User: The target is ATP-binding cassette sub-family F member 3.

Target sequence: MVNAKKLEKAEARLKAKQDKRMERDSLKSSGPLVLEEASASQAASKKETRMESSGKNKSYDVRIENFDVSFGERVLLAGADLNLAFGRRYGLVGRNGLGKTTLLKMIASRSLRIPSHISILHVEQEVAGDETPALQSVLECDTTRESLLREERDLTAKINARGEGTEGARLSEIYAKLEEIEADKAPARASVILAGLGFNAKMQQQTTKEFSGGWRMRLALARALFARPDLLLLDGHRLNQSIVWLETYLQTWQSTILVVSHDRNFLNAVATDIIHLHSQRLDTYRGDFENFMKIKEERLKNQQREYEAQQQYREHIQVFIDRFRYNANRASQVQSKLKLLEKLPELKPVDKESEVIMK

Starting binder: VESTVELYQRRSQFRQQARRLFRKLSKSRSSSSRRRRSRRAILRILRSASSASSASSLQQLEQELQQVIKDAEKQ

In silico complex, binder last:
Amino acid sequence: MVNAKKLEKAEARLKAKQDKRMERDSLKSSGPLVLEEASASQAASKKETRMESSGKNKSYDVRIENFDVSFGERVLLAGADLNLAFGRRYGLVGRNGLGKTTLLKMIASRSLRIPSHISILHVEQEVAGDETPALQSVLECDTTRESLLREERDLTAKINARGEGTEGARLSEIYAKLEEIEADKAPARASVILAGLGFNAKMQQQTTKEFSGGWRMRLALARALFARPDLLLLDGHRLNQSIVWLETYLQTWQSTILVVSHDRNFLNAVATDIIHLHSQRLDTYRGDFENFMKIKEERLKNQQREYEAQQQYREHIQVFIDRFRYNANRASQVQSKLKLLEKLPELKPVDKESEVIMK
Amino acid sequence: VESTVELYQRRSQFRQQARRLFRKLSKSRSSSSRRRRSRRAILRILRSASSASSASSLQQLEQELQQVIKDAEKQ
């Protein structure tokens, strides 16, 4: 019975491996509600290309790899990857309180490394109420246009007061720049966006202080749509009303969107991909929200079948070991079976968190 | 709402036309008093166009620009 000592050693090793995995998993799920402070960290990348720093052949894809996000002492994302291909529209889904909004904030603040040539706008805060008309509030987002128009007015006033000097030549340069950027098309474009968000002609001329916080939030959205950032970050918790115009407008959006929304219809209309936040990880699925749900259901069913099959196989092996543990004629076979148990992958029951849908 | 966007589009086309004419009149090495008067007239028209809020106001400015074009062509 020399082999019984080897069998006990192999079983002890297997049990220690299982205990280590269970301890690790329980530590992941613990933690109180967090403090108000968020933070992010990211492993240094040796692979950042010289092309990104040089500006030649610049990619507008967003690649953030092996990063962590915390809120206070609570870990929200650990060793996560986020890859946003340019021009795609991503719906970020997951249970409330798992860090969707915090992730948007860490992207917007550039606490996560994002190439500096990629413009980012996060629609988070309503426009402050002041004396600025709604249309002008949107137009002010084009600072180049506004600067050129200001200089035009100043030079025109000087010419009218004192006649020509060098001002005429400078004014011609400004007119060339205004034509190049198509500055005079901006009011029509801004008006179309505002009308789509429910601002009629009268409202477009009203000052921002005349609007409720909800209307000033729509104005913030209009400003972001007008600015056309390379990456647009939307938090649907701030947009409580479904706007059919917005769903149609975003379908033609040429740059990248990342949206947090509880509205299934909005995600089905707009999203080209779904990012699922669960278990401190991000998983990306091509397609709309309905396609994501089908894939998740199939994966959960397959995962359950695999778990049950592996458990049955382990039980079958264990029955053989228990039956022949002290049988000298079978000692070699029992050793082989114990080594099989030791080599088997960690047994992972279906995780209830992965069943969470958007609510 | 649609008429508002159409007014902005018409104003945009008008302002582009006026600015192009100003640049054209500024390219000549020969600077006549006629060209100078035309450039100042264009600037006055552009200033009025930025505050134009109606189709009738814009139509008046369009007629004024046509007169400036005619005056510039007499050279």

All structures and outcomes here are computed predictions, untested by experiment.

What do Val5→Ile, Arg20→Gln and Arg36→Gln do in the binder?

Reply: Computed binding stays about level, so the start remains the running best. Ile5 keeps touching target Val192 and adds Ser191. Gln20 trades a salt bridge with target Glu179 for a hydrogen bond, while Gln36 gives up only a marginal contact.

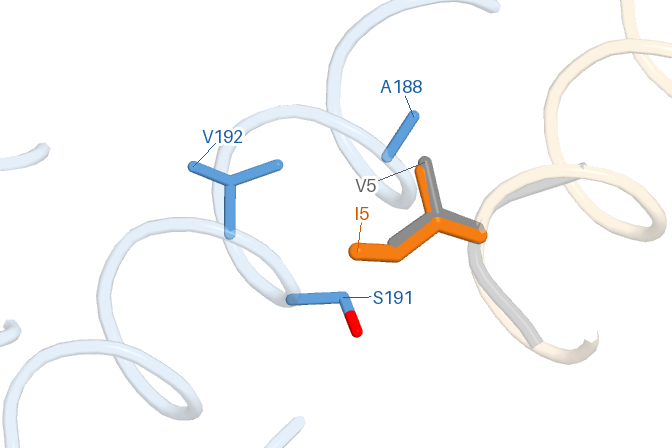
Val5→Ile near target Ser191 and Val192, with the old side chain gray, the new one orange and target residues blue. The close-ups each come from a single predicted structure, whose polar contacts are dashed; the text goes by what most predictions agree on, which may be fewer bonds.

User: What about Val5→Glu with Phe22→Met?

Reply: This candidate is predicted to destabilize the complex greatly and is dropped. Phe22 lies against target Leu171 and Tyr175, whereas Met22 reaches only Tyr175. Glu5 still meets target Val192, but places a charge against a nonpolar side chain. Either replacement could be responsible.

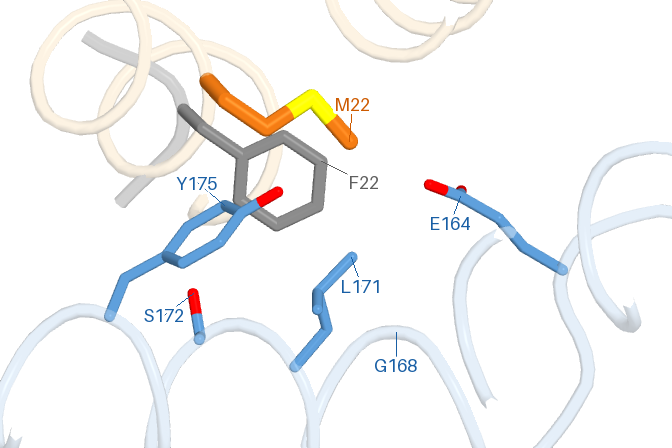
Phe22→Met near target Leu171 and Tyr175.

User: And Arg40→Pro with Leu43→Glu?

Reply: Computed binding goes down, and neither is kept. Leu43, on the binder's second helix, covers target Thr156, Ile159, Leu171 and Tyr175; Glu43 retains only Thr156. A carboxylate probably suits this greasy patch poorly, though Pro40, which loses only faint contacts, may also strain the helix.

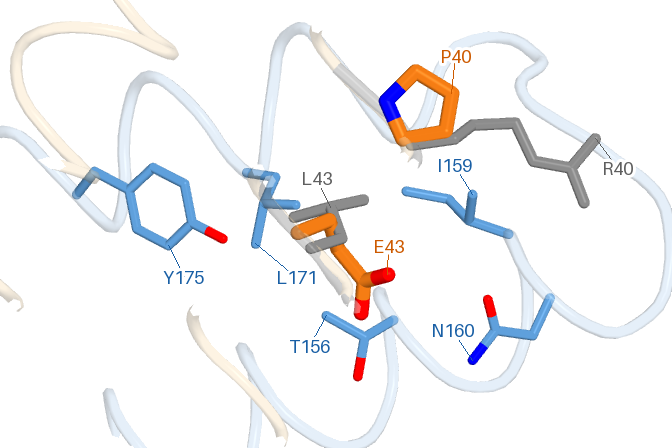
Leu43→Glu and Arg40→Pro near target Thr156, Ile159, Leu171 and Tyr175.

User: How do Arg15→His, Gln16→Lys and Arg36→Lys fare?

Reply: Expected affinity hardly moves, so the running best stands. His15 loses the salt bridge to target Asp184, Lys16 shifts toward target Glu179, and Lys36 makes no lasting contact. The bridge appears dispensable, unless Lys16 compensates.

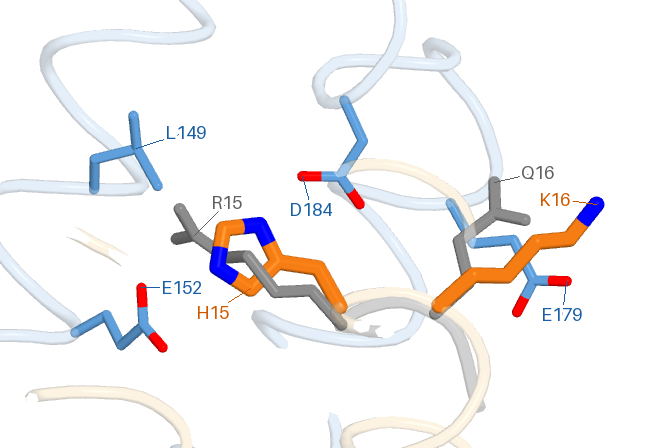
Arg15→His and Gln16→Lys near target Glu179 and Asp184.

User: What happens with Thr4→Phe and Tyr8→Leu?

Reply: The pair is predicted to stabilize the complex and becomes the running best. Where Thr4 only grazes the target, Phe4 rests against its Leu135, Ala201, Gln204 and Gln205. Leu8 keeps target Leu135 and Pro187 but gives up Ala188, Ser191 and a hydrogen bond to Gln205. Binder Arg15 and Arg19 also lose their bridges to target Asp184. The smaller leucine may make room for the new ring to bury surface, but neither replacement is seen alone.

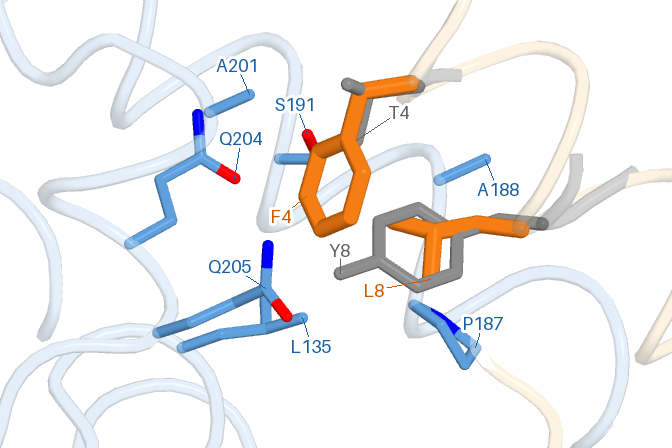
Thr4→Phe and Tyr8→Leu near target Leu135, Pro187, Ala201, Gln204 and Gln205.

User: From there, what do Arg23→Met and Arg36→Lys do?

Reply: They leave computed binding essentially unchanged and are not adopted. Met23 loses the salt bridge to target Glu179 but still lies along Ser172, Tyr175 and Ala176, suggesting that arginine's long carbon chain matters more here than its charge. Lys36 again has no steady partner.

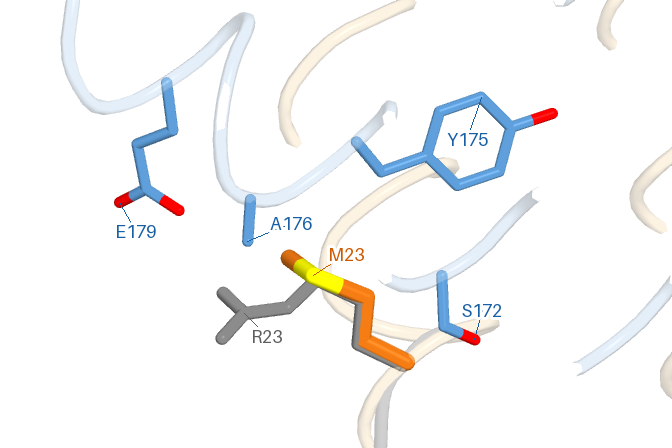
Arg23→Met near target Ser172, Tyr175, Ala176 and Glu179.

User: What of Phe4→Val, Arg19→Trp and Phe22→Val?

Reply: These are expected to reduce affinity sharply and are discarded. The binder has no reliable modelled placement, so its new contacts are unknown. Plausibly, the valines leave both phenylalanine sites underfilled, while bulky Trp19 fits poorly where arginine meets target Glu152, Tyr175 and Leu178.

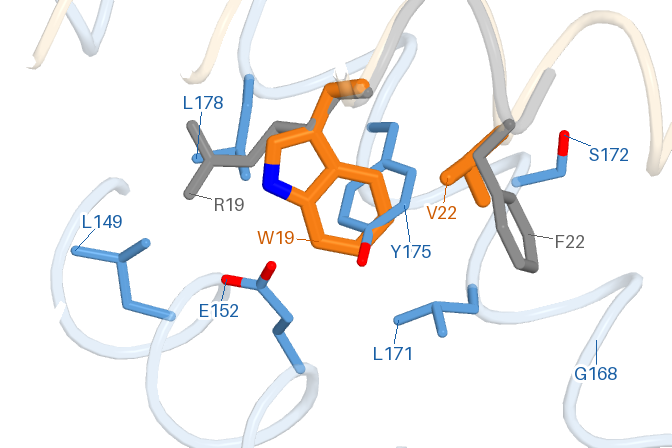
Arg19→Trp and Phe22→Val, laid onto the earlier design's pose, near target Glu152, Leu171, Tyr175 and Leu178.

User: And Phe4→Leu, Gln16→Leu and Arg44→Ser?

Reply: Predicted stability is about the same, so nothing is carried forward. Leu4 keeps target Ala201 and Gln204 but loses Leu135 and Gln205. Leu16 adds target Glu179 to its contact with Asp184, perhaps offsetting that loss. Position 44 has no steady target contact either way.

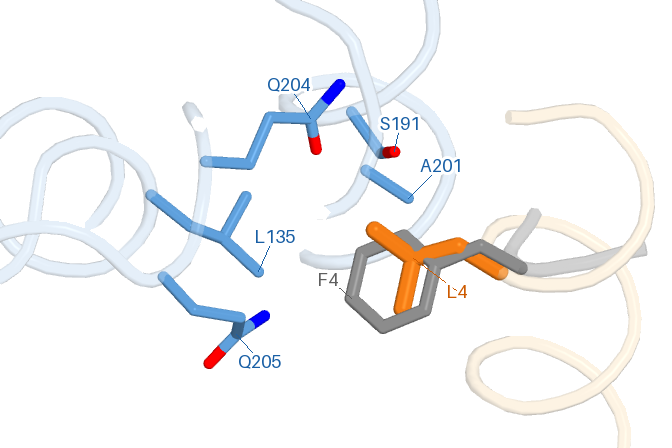
Phe4→Leu near target Leu135, Ala201, Gln204 and Gln205.

User: How about Arg20→Gln with Phe22→Asn?

Reply: Computed binding goes down steeply, and the running best stays. Gln20 now only brushes target Glu179, and small, polar Asn22 keeps target Tyr175 but loses Leu171, as methionine does. Since the first candidate tolerates Gln20, the missing ring is the likelier cause.

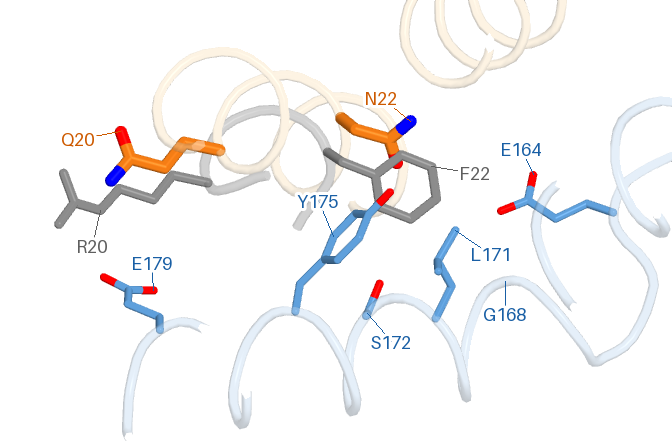
Phe22→Asn and Arg20→Gln near target Leu171, Tyr175 and Glu179.

User: What comes of Arg23→Met, Ser33→Pro and Arg40→Ala?

Reply: No real change in affinity is expected, and they are left out. Met23 again preserves the contacts with target Ser172, Tyr175 and Ala176 without a salt bridge. Position 33 does not engage the target, and Ala40 sheds only glancing contacts.

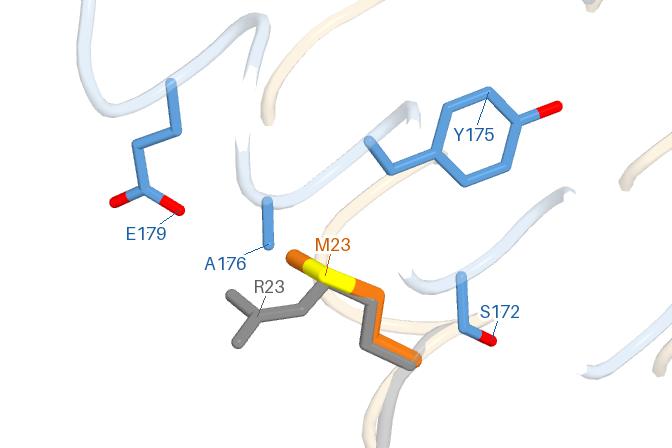
Arg23→Met near target Ser172, Tyr175, Ala176 and Glu179.

User: And Arg39→Tyr with Leu46→Thr?

Reply: Together they are predicted to destabilize the complex, so they are rejected. Uncharged Tyr39 cannot keep the salt bridge to target Glu164, and the shorter, more polar Thr46 no longer reaches target Tyr175. Either loss could loosen the second helix's hold.

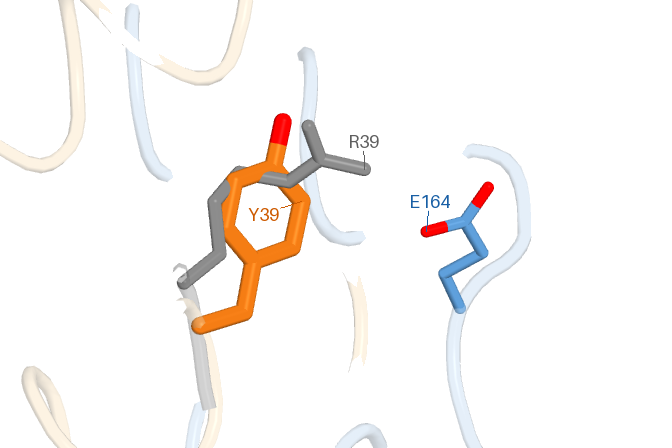
Arg39→Tyr near target Glu164.

User: What do Val5→Thr, Ser12→Gly and Gln16→Leu do?

Reply: They are expected to enhance affinity, and this candidate becomes the running best. Thr5 exchanges a nonpolar contact with target Val192 for a hydrogen bond to Ser191. Gly12 gives up a hydrogen bond to the backbone of target Asp184, and Leu16 moves from Asp184 to Glu179. Meanwhile, binder Leu8 gains target Ala188, Arg19 regains its bridge to Asp184, and Arg40 bonds to the backbone of Asn160. The binder may be settling differently, so no single replacement earns the credit.

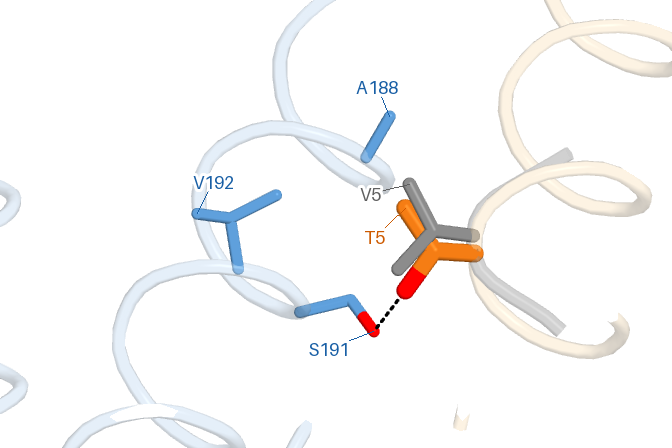
Val5→Thr near target Ala188, Ser191 and Val192.

User: Building on that, what about Arg15→Ser and Ser50→Arg?

Reply: Computed binding holds steady, and the running best is retained. Arg15 is by now only marginally in contact, so serine loses little. Arg50 reaches target Arg153, a meeting of like charges that brings no evident benefit.

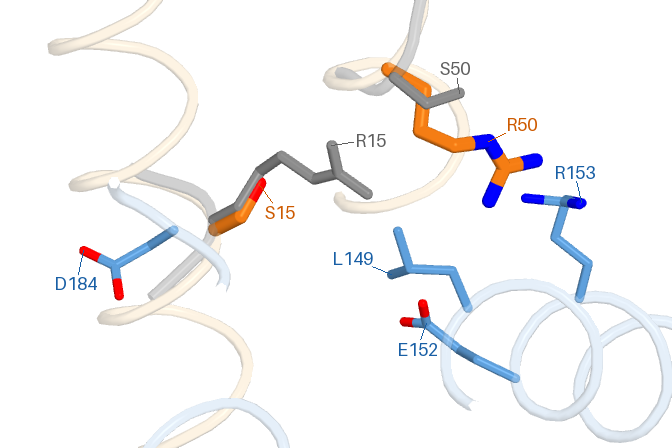
Arg15→Ser and Ser50→Arg near target Glu152, Arg153 and Asp184.

User: How do Arg19→Ser and Arg40→Ser turn out?

Reply: The complex is predicted to be about as stable, so neither is taken up. Ser19 still touches target Tyr175 but loses Leu178 and the salt bridges to Glu152 and Asp184. Ser40 loses hydrogen bonds to the backbone of target Ile159 and Asn160. The contacts do not explain why so much loss costs so little.

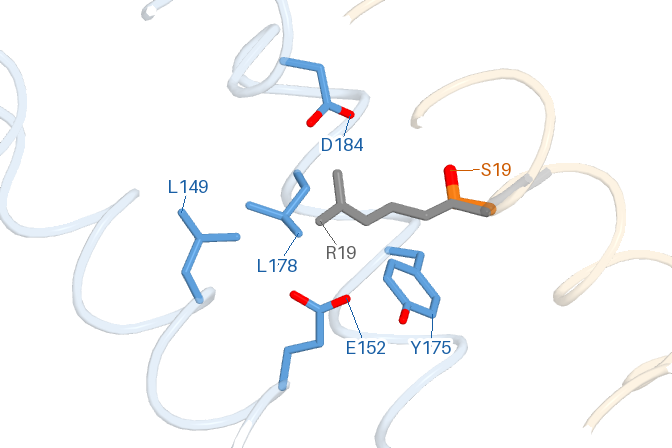
Arg19→Ser near target Glu152, Tyr175, Leu178 and Asp184.

User: And Gln9→Glu, Arg40→Ala and Leu43→Ile?

Reply: Expected affinity is little changed, leaving the running best in place. Glu9 touches target Ala188 as glutamine does, and Ala40 forfeits the backbone hydrogen bonds. Ile43 keeps target Thr156, Ile159 and Leu171, consistent with this site favoring a nonpolar side chain.

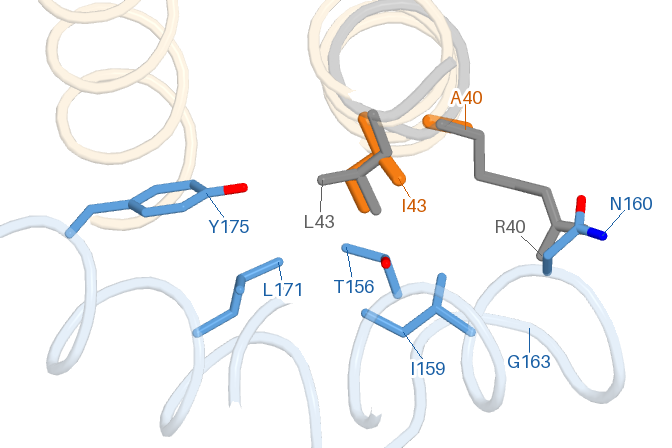
Leu43→Ile and Arg40→Ala near target Thr156, Ile159, Asn160 and Leu171.

User: Which design is best overall, and what does this target want?

Reply: The best carries Thr4→Phe, Val5→Thr, Tyr8→Leu, Ser12→Gly and Gln16→Leu. It is predicted to bind better than the start, with a confidently modelled interface.

Final binder: VESFTELLQRRGQFRLQARRLFRKLSKSRSSSSRRRRSRRAILRILRSASSASSASSLQQLEQELQQVIKDAEKQ

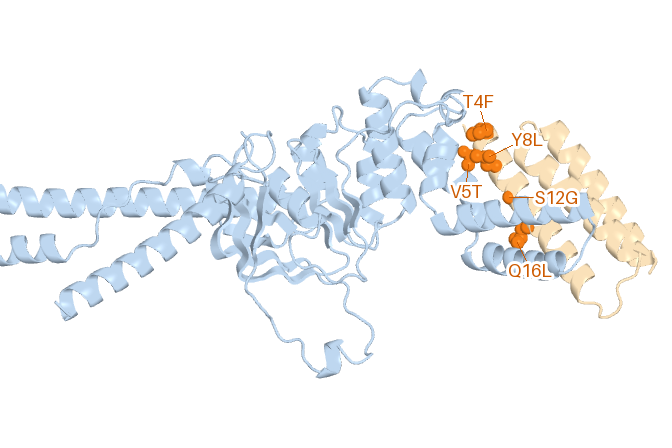
The whole final complex, with the target pale blue, the binder pale orange and side chains that differ from the start as orange spheres.

The predictions favor nonpolar cover over two target patches. Around Leu171 and Tyr175, they favor the binder's Phe22 ring, leucine or isoleucine at 43, Leu46, and a long side chain at 23. Around target Leu135 and Ala201, they favor phenylalanine, or possibly leucine, at binder position 4 beside Leu8, with Thr5 bonding to nearby target Ser191.

The binder's arginines at 15, 19, 20, 23 and 40 appear replaceable, whereas Arg39, facing target Glu164, may be worth keeping. Although every candidate combines replacements, the predictions argue against a charge at 43, against removing Arg39 and Leu46 together, and above all against losing the ring at 22.